# Sequence Replacements in a Nanobody Against a DUF2284 Domain-Containing Protein

The target is a DUF2284 domain-containing protein from Bacteria.

Target sequence: MAKIVKVKVSSEVLLQDMEKFRQRAIEIGATDAKIITTDMVIIDERVRAKCTYPKCDFYGTNANCPPHAMDLDQVRKLVESYRYAIFTMLRCGTREIIKETNQVQAKNYEIVGRLEAEAFYEGYHLALAFGGGPCKQLWCPDQDCAVLQGHSCRVRLKSRSSMEGEGMDAFSMAINAGWEIYPIGTNMDPKEAPYGTKLGIVFIY

Starting nanobody, the first reference: EVQLVESGGGLVQAGGSLRLSCVASGITLRNIAMAWYRQPPGNERDWVATITNKRIEYADSVKGRFTVSRDNAKNTLYLQMNSLEPEDTATYYCWDILFSIWGQGTLVTVSS

Computed backbone of the complex, before any changes:
């Protein structure tokens, strides 16, 4: 049942709800989830630069990747407008991330998307989720982005921006949150890392 | 390993003051969101105060009487409790929000 919109919420109610959302992320399928304050979100120009030098295959191909992603100063203002977020971690086998990237990415997007929707119906009408990896890879690999053509997104209920596409240094944030993160490359021998990790964030209030 | 240890509780007469400490080990408290809760005898834990980098907030029942502070050099969170009332009798806990870690608690008893 939908709750009344929480335009102003007491810290007691907010912290109760944040703990519920943290547990809920794990119930939906996250390996772990943590409540963070938004000052723990790291926006770094070097994250944006990795999309350009060398140019990523998804650069310019969709509304959620550079150059169409938000300016980093706008992202900083966006993040500062919230107090708390749920930071999610999905641990997967290295082979799964290398060989079944879309399946892992889709699961990661499902976690943050469902959590965003549940927060919305709990009365947090401005809850906003970010996943990992480009939406075009997952939903529109063989189609031009409808948004860039002046139309509505074909998958607007599922599609989300990624943390890294908006300049968030998700790996540093995960290390600061106490998680172990190993970089995984597409051509990597799976034995060279113990596991892979997908990250997501849902800004709540 | 992350641990939180509260201290400073005890018996105090109504109108008195106490200062509680929460010492952290295994983490640095600088810039970490922390909270104080209390559990009155036979009741559930109630929120008392939260400190983040941006703000300090208090429950209405303690506002103006209790003050949260932290000393980063000592890795310690404090709760200064003034004008204590019998209703403040409880076990007081500190809570690390990021790691979801509670201390063992320290008992405060306020006598009439």
């Amino acid at each position: 049942m939908a709750k009344i919109v929480k335009v102003k919420v007491s810290s007691e109610v907010l912290l109760q709800d944040m703990e519920k959302f943290r547990q809920r992320a794990i119930e939906i399928g996250a390996t772990d989830a943590k409540i963070i304050t938004t000052d723990m979100v790291i926006i770094d120009e070097r994250v944006r630069a990795k999309c350009t030098y060398p140019k990523c295959d998804f650069y310019g191909t969709n509304a959620n990747c550079p150059p169409h992603a938000m300016d980093l100063d706008q992202v900083r203002k966006l993040v500062e407008s919230y107090r708390y977020a749920i930071f999610t971690m999905l641990r997967c086998g290295t082979r799964e991330i290398i060989k079944e990237t879309n399946q892992v990415q889709a699961k990661n997007y499902e976690i943050v998307g469902r959590l965003e929707a549940e927060a919305f119906y709990e009365g947090y009408h401005l809850a906003l989720a970010f996943g990992g990896g480009p939406c075009k890879q997952l939903w529109c690999p063989d189609q031009d982005c409808a948004v860039l053509q002046g139309h509505s997104c074909r998958v607007r209920l599922k599609s989300r921006s990624s943390m890294e596409g908006e300049g968030m240094d998700a790996f540093s944030m995960a290390i600061n949150a106490g998680w172990e993160i190993y970089p995984i490359g597409t051509n990597m021998d799976p034995k060279e890392a113990p596991y892979g990790t997908k990250l997501g964030i849902v800004f709540i209030y | 390993e992350v641990q939180l240890v509260e201290s400073g509780g005890g018996l105090v007469q109504a109108g008195g003051s106490l200062r509680l400490s929460c010492v952290a080990s295994g983490i640095t408290l600088r810039n970490i969101a922390m909270a104080w809760y209390r559990q009155p005898p036979g009741n559930e834990r109630d929120w008392v105060a939260t400190i983040t980098n941006k703000r300090i907030e208090y429950a209405d029942s303690v506002k103006g009487r209790f003050t949260v502070s932290r000393d980063n050099a000592k890795n310690t969170l404090y709760l200064q409790m003034n004008s204590l009332e019998p209703e403040d009798t409880a076990t007081y806990y500190c809570w690390d929000i990021l790691f979801s870690i509670w201390g063992q608690g320290t008992l405060v008893t306020v006598s009439s």

Nothing described here was made or tested in a laboratory: the structures are computed, and so is every effect on binding. Residues are numbered sequentially along each chain as shown, not by an antibody scheme.

## 1. Isoleucine 97 to leucine

Isoleucine 97 to leucine, in CDR3, is predicted to reduce affinity for the target compared with the reference, which is therefore kept. Ile97 rests against the target's Ile35. Leu97 keeps that contact and adds one with the target's Tyr84, so the contacts do not explain the loss. The two side chains are equally greasy and differ only in shape, which may be what matters here.

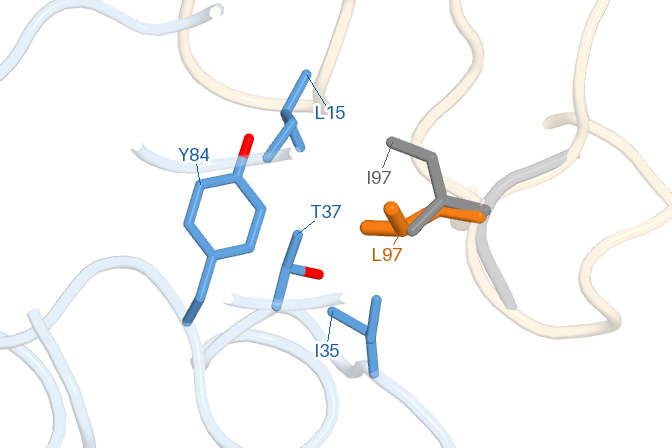
Close-up of isoleucine 97 to leucine, with the old side chain in gray, the new one in orange and the target's Leu15, Ile35, Thr37 and Tyr84 in blue. Throughout, dashed lines are the polar contacts of just the one model drawn; the text follows the consensus of the predictions, so the two can differ.

## 2. Threonine 50 to valine

The threonine 50 to valine variant, modelled in complex with the target, is seemingly a stronger binder, and it becomes the reference. Position 50 is in CDR2. Thr50 only grazes the target's Leu15 and Tyr84, whereas Val50 sits firmly against Leu15. A likely reason is that valine replaces a polar hydroxyl with a methyl group, which suits a leucine neighbor better.

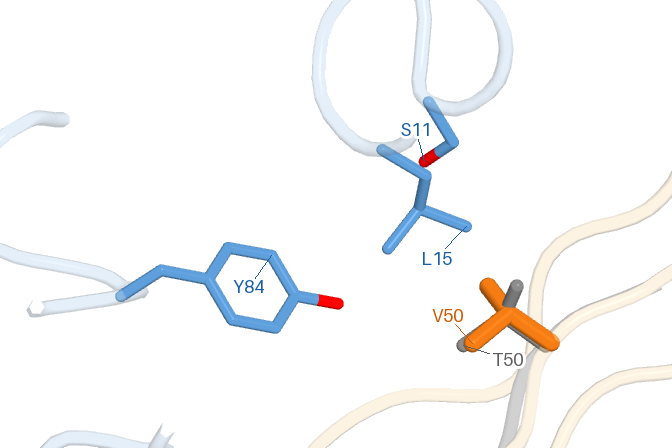
Close-up of threonine 50 to valine, with the target's Ser11, Leu15 and Tyr84.

## 3. Arginine 55 to lysine with serine 100 to arginine

From what the model says, arginine 55 to lysine (CDR2) together with serine 100 to arginine (CDR3) likely diminishes binding by a wide margin, and the reference stays. Lys55 behaves much as Arg55 did, lying against the target's Arg83 despite the like charge. Ser100 hydrogen-bonds to the target's Arg22; Arg100 instead forms a salt bridge with the target's Glu19 but brings a second positive charge up to Arg22. That repulsion may contribute, though the pair cannot be separated here.

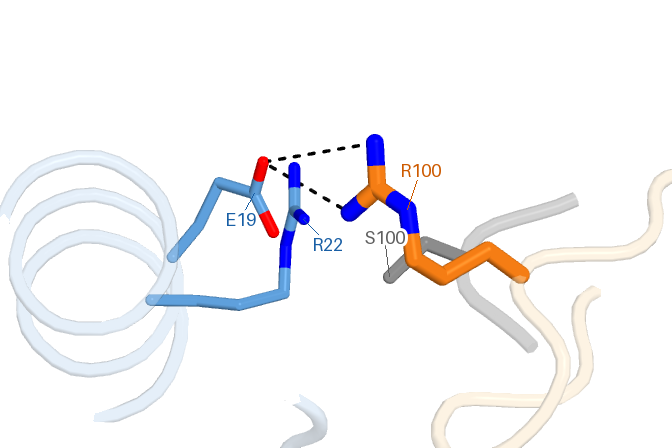
Close-up of serine 100 to arginine, with the target's Glu19 and Arg22.

## 4. Glutamate 57 to arginine

Glutamate 57 to arginine, in CDR2, is predicted to reduce affinity for the target greatly compared with the reference, which is retained. Glu57 forms a salt bridge with the target's Arg83 and a hydrogen bond to the target's Ser11. The model does not settle on a reliable placement for the variant, so its new contacts cannot be read. The replacement does reverse the charge facing Arg83, and the lost attraction is a plausible cause.

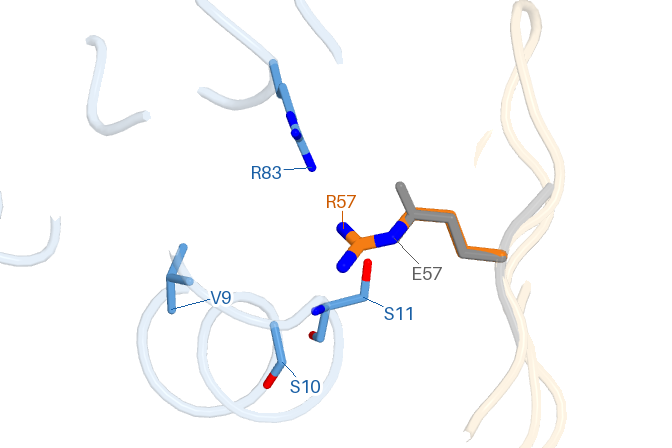
Close-up of glutamate 57 to arginine, with the variant laid onto the earlier design's pose and the target's Val9, Ser10, Ser11 and Arg83 drawn.

## 5. Threonine 52 to glycine

The threonine 52 to glycine variant, modelled in complex with the target, is seemingly a much weaker binder, and the reference is unchanged. Thr52, in CDR2, lies against the target's Thr37. Glycine has no side chain with which to make that contact, which probably accounts for at least part of the loss. The variant's own pose is too uncertain to say more.

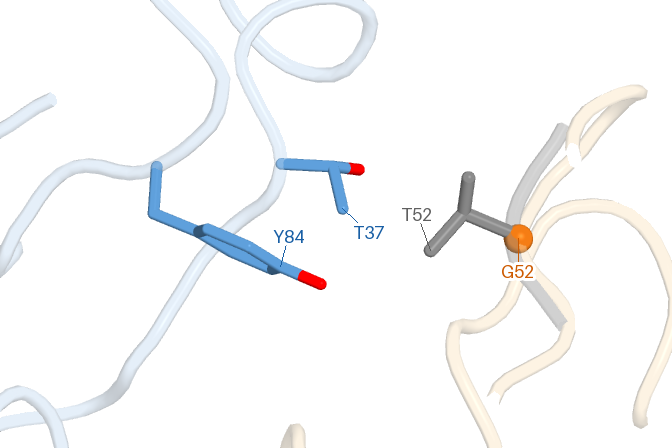
Close-up of threonine 52 to glycine, with the variant laid onto the earlier design's pose and the target's Thr37 and Tyr84 drawn.

## 6. Serine 100 to lysine

From what the model says, serine 100 to lysine, in CDR3, likely diminishes binding by a wide margin, so the reference stands. The hydrogen bond from Ser100 to the target's Arg22 disappears. Lys100 gains a salt bridge with the target's Glu19 but crowds Arg22 with a like charge. As the only replacement made, it shows that a basic residue here can be costly by itself; repulsion from Arg22 is the likely reason.

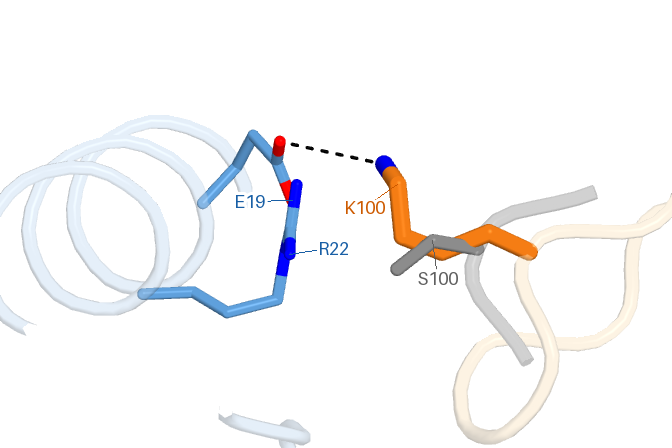
Close-up of serine 100 to lysine, with the target's Glu19 and Arg22.

## 7. Arginine 30 to lysine with leucine 98 to histidine

Arginine 30 to lysine (CDR1) together with leucine 98 to histidine (CDR3) is predicted to enhance affinity for the target compared with the reference, and both replacements are carried forward. Residue 30 has no steady contact with the target before or after. Leu98 packs against the target's Lys34, Met40 and Ala177; His98 lies against Ile36 and Met40 and hydrogen-bonds to both the side chain and the backbone of Thr37. These polar contacts, unavailable to leucine, may explain the gain, but neither replacement is tried alone.

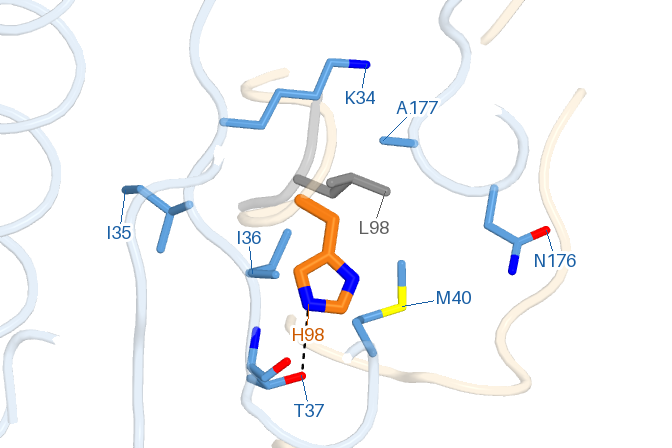
Close-up of leucine 98 to histidine, with the target's Lys34, Ile35, Ile36, Thr37, Met40, Asn176 and Ala177.

## 8. Arginine 55 to glutamate with serine 100 to arginine

The variant combining arginine 55 to glutamate (CDR2) with serine 100 to arginine (CDR3), modelled in complex with the target, is seemingly a much weaker binder, and the reference holds. Glu55 turns a like-charge encounter with the target's Arg83 into a salt bridge and adds a hydrogen bond to Tyr84. Arg100 pairs with the target's Glu19 but again sits close to Arg22. The favorable contacts at 55 do not rescue the pair, and repulsion at Arg22 may be part of the reason.

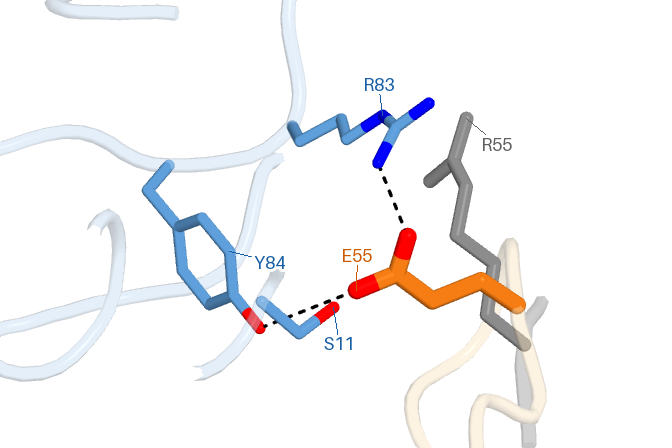
Close-up of arginine 55 to glutamate, with the target's Ser11, Arg83 and Tyr84.

## 9. Asparagine 53 to histidine

From what the model says, asparagine 53 to histidine, in CDR2, likely diminishes binding, and the reference is kept. Asn53 hydrogen-bonds to the target's Asp39. His53 still touches Asp39, but its hydrogen bond goes to the neighboring Thr38. Several contacts appear elsewhere, including binder Ile97 against the target's Leu15, so the tally alone does not explain the result; the lost polar link to Asp39 is one possible cause.

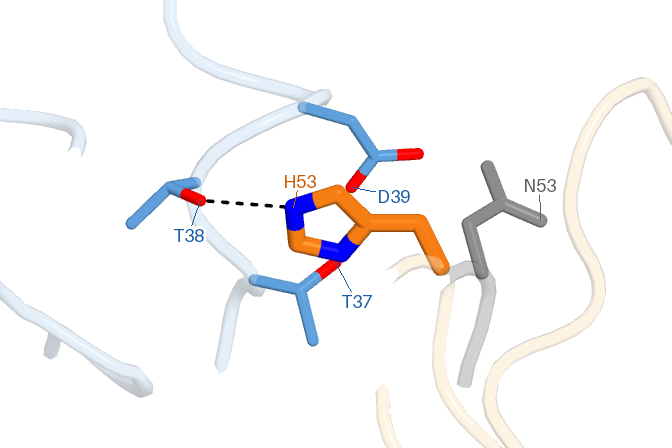
Close-up of asparagine 53 to histidine, with the target's Thr37, Thr38 and Asp39.

## 10. Glutamate 57 to leucine

Glutamate 57 to leucine, in CDR2, is predicted to reduce affinity for the target greatly compared with the reference, which remains in place. Leucine can provide neither the salt bridge to the target's Arg83 nor the hydrogen bond to Ser11. No trustworthy pose emerges for the variant. Since an uncharged residue and a positively charged one both fare badly here, the negative charge itself appears to matter.

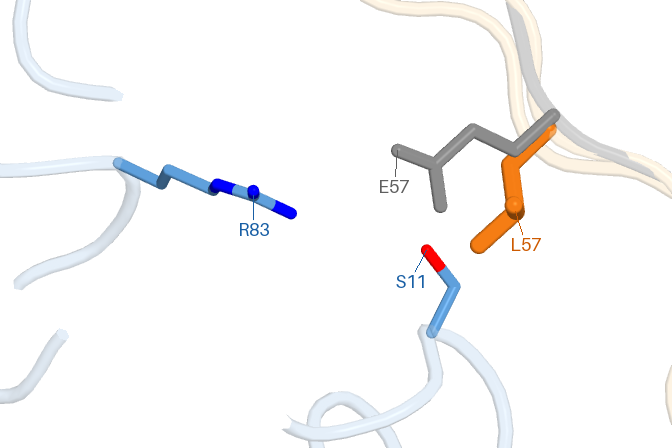
Close-up of glutamate 57 to leucine, with the variant laid onto the earlier design's pose and the target's Ser11 and Arg83 drawn.

## 11. Histidine 98 to serine

The histidine 98 to serine variant, modelled in complex with the target, is seemingly a much weaker binder, and the reference keeps His98. In this CDR3 position, Ser98 retains only a hydrogen bond to the backbone of the target's Ile35. The packing on Ile36 and Met40 and the hydrogen bonds to Thr37 are gone, as are the contacts of binder Asn31 with Asp39 and Met40. Serine is polar but probably too small to fill histidine's place.

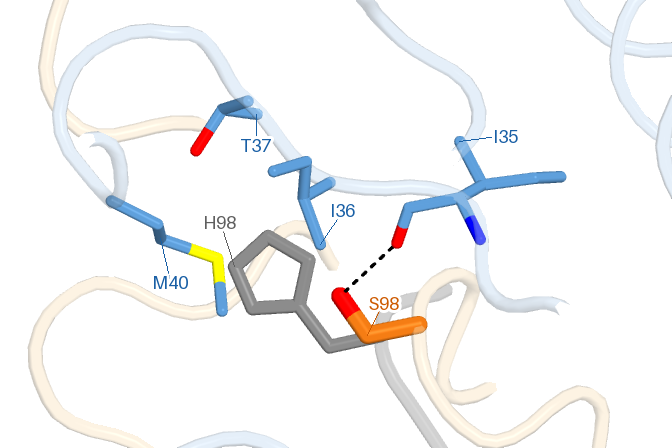
Close-up of histidine 98 to serine, with the target's Ile35, Ile36, Thr37 and Met40.

## 12. Arginine 55 to glutamate

From what the model says, arginine 55 to glutamate, in CDR2, likely has no real effect on binding, and the reference is not replaced. Glu55 forms a salt bridge with the target's Arg83 and a hydrogen bond to Tyr84, where Arg55 met Arg83 with like charge. Meanwhile, binder Asn53 loses its hydrogen bond to Asp39, which may offset the gain. With glutamate 55 tolerated alone, the large loss in its earlier pairing points toward arginine 100.

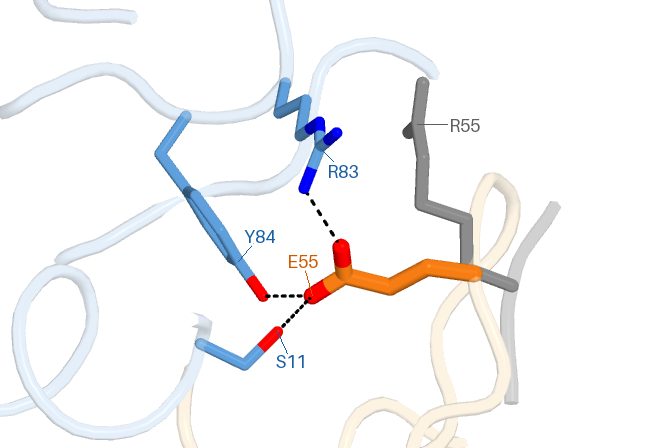
Close-up of arginine 55 to glutamate as a single replacement, with the target's Ser11, Arg83 and Tyr84.

## 13. Phenylalanine 99 to tyrosine

Phenylalanine 99 to tyrosine, in CDR3, is predicted to preserve affinity for the target compared with the reference, which stays as it is. Phe99 hovers near the target's Lys34, Asn176, Ala177 and Gly178 without a firm contact. Tyr99 remains only loosely near Lys34, while binder Trp95 now packs against Leu15. One large aromatic ring replaces another, and neither engages the target closely, which fits the small effect.

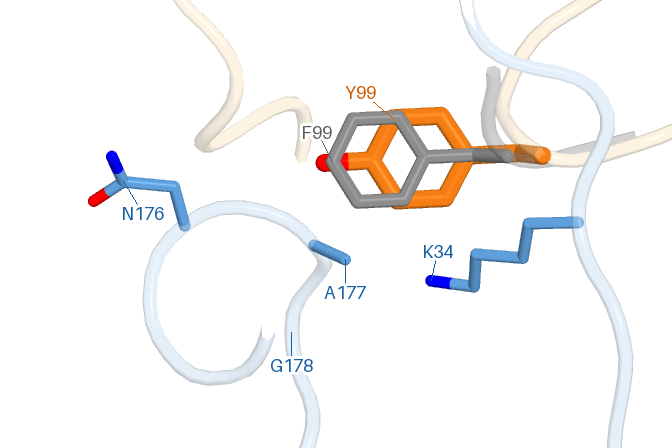
Close-up of phenylalanine 99 to tyrosine, with the target's Lys34, Asn176, Ala177 and Gly178.

## 14. Tryptophan 95 to tyrosine

The tryptophan 95 to tyrosine variant, modelled in complex with the target, is seemingly a much weaker binder, and the reference is kept. Trp95, in CDR3, lies near the target's Leu15, Glu19 and Ile35; Tyr95 stays near Glu19 alone. Binder His98 also loses its hydrogen bonds to Thr37, and Asn31 loses its bond to Asp39. The smaller ring probably leaves space that the tryptophan had occupied.

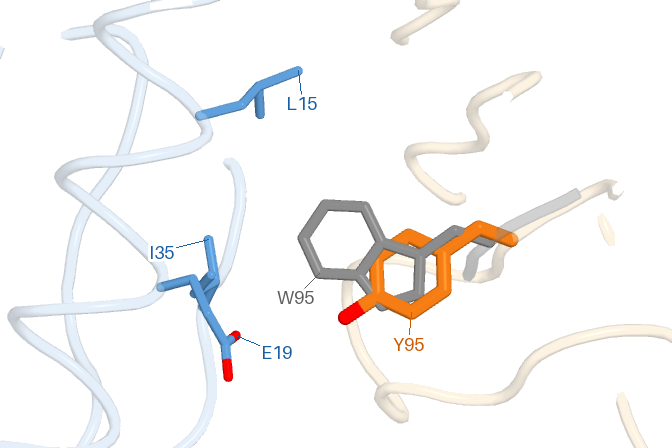
Close-up of tryptophan 95 to tyrosine, with the target's Leu15, Glu19 and Ile35.

## 15. Threonine 52 to serine

From what the model says, threonine 52 to serine, in CDR2, likely diminishes binding by a wide margin, so the reference stands. Thr52 packs on the target's Thr37, and the variant yields no dependable pose to compare. Serine keeps the hydroxyl and lacks only the methyl group. Because glycine lacks that group too and also fares badly, the methyl is probably important.

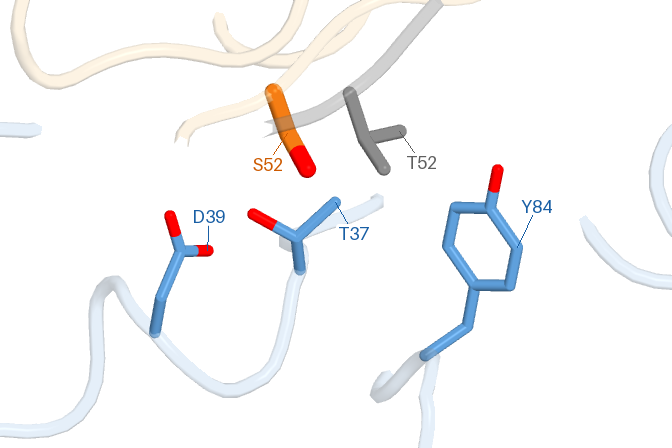
Close-up of threonine 52 to serine, with the target's Thr37, Asp39 and Tyr84.

## 16. Alanine 33 to glutamine

Alanine 33 to glutamine, in CDR1, is predicted to reduce affinity for the target greatly compared with the reference, which is unchanged. Ala33 makes only light contact with the target's Thr37. The variant's placement is unreliable, so its contacts offer no explanation. Glutamine is much longer and more polar than alanine, and a lack of room is a reasonable suspicion.

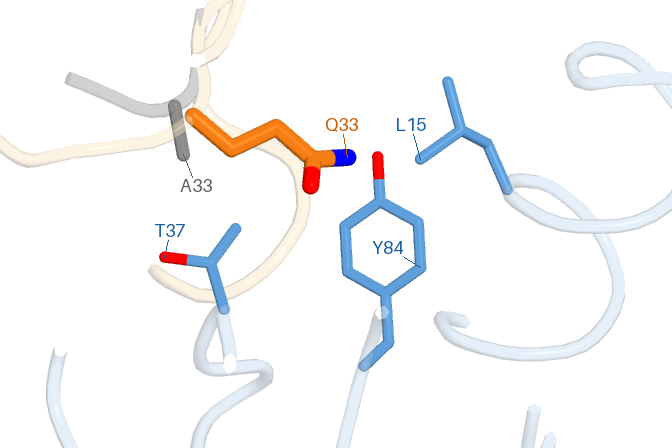
Close-up of alanine 33 to glutamine, with the variant laid onto the earlier design's pose and the target's Leu15, Thr37 and Tyr84 drawn.

## 17. Phenylalanine 99 to asparagine

The phenylalanine 99 to asparagine variant, modelled in complex with the target, is seemingly a stronger binder, and it becomes the reference. In place of loose proximity, Asn99 in CDR3 forms a hydrogen bond to the target's Lys34. Binder His98 shifts its backbone-directed hydrogen bond from Thr37 to Ile35, and Asn31 loses its contacts with Asp39 and Met40. A compact polar side chain beside a lysine plausibly outweighs these losses.

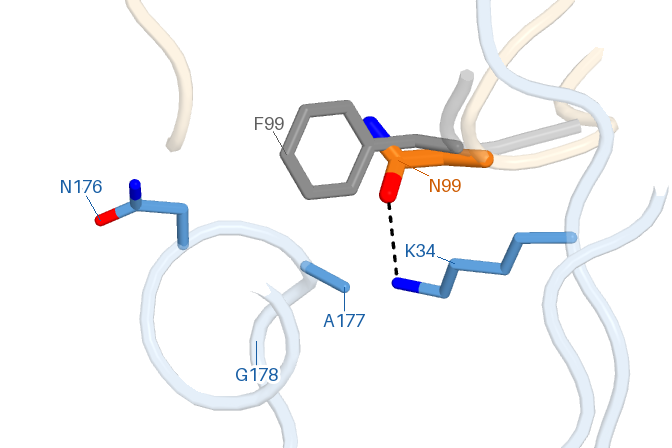
Close-up of phenylalanine 99 to asparagine, with the target's Lys34, Asn176, Ala177 and Gly178.

## Best design

The best design overall is this last reference, which combines lysine 30, valine 50, histidine 98 and asparagine 99. It is predicted to bind far more strongly than the starting nanobody.

Final sequence: EVQLVESGGGLVQAGGSLRLSCVASGITLKNIAMAWYRQPPGNERDWVAVITNKRIEYADSVKGRFTVSRDNAKNTLYLQMNSLEPEDTATYYCWDIHNSIWGQGTLVTVSS

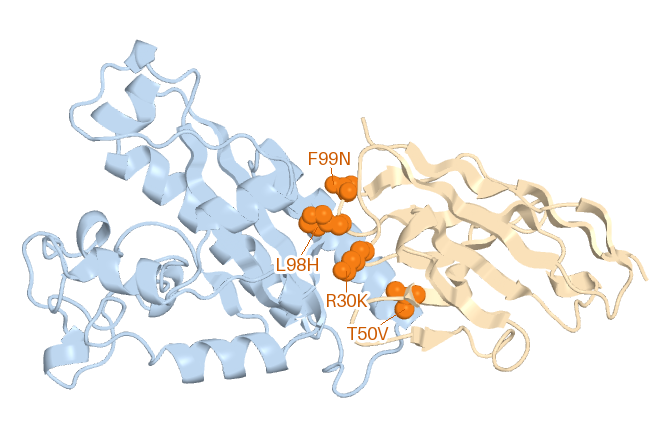
The whole final complex, with the target in pale blue, the binder in pale orange and the side chains that differ from the start as orange spheres.

## What this target wants from a binder

The predictions favor a binder that meets this surface mainly through CDR2 and CDR3. In CDR2, position 57 calls for glutamate, facing the target's Arg83 and Ser11; neither a positive nor a greasy residue substitutes. Position 52 calls for threonine against Thr37, since even serine is too little. Valine at 50 suits Leu15, and asparagine at 53 is favored over histidine beside Asp39. Position 55 is more forgiving: arginine and glutamate are predicted to perform alike.

In CDR3, tryptophan at 95 and isoleucine at 97 are preferred over their close relatives. Position 98 favors histidine, which combines packing with hydrogen bonding. Serine is clearly poorer there, though histidine's advantage over leucine is less certain because lysine 30 arrived with it. At 99, asparagine beside Lys34 is favored over either aromatic residue tried.

The main things to avoid are positive charge at position 100, close to the target's Arg22, and a long side chain at position 33. Lysine alone makes the case at 100; arginine was tried there only in combination. A new salt bridge is no guarantee of improvement, because the same side chain may also approach a like charge.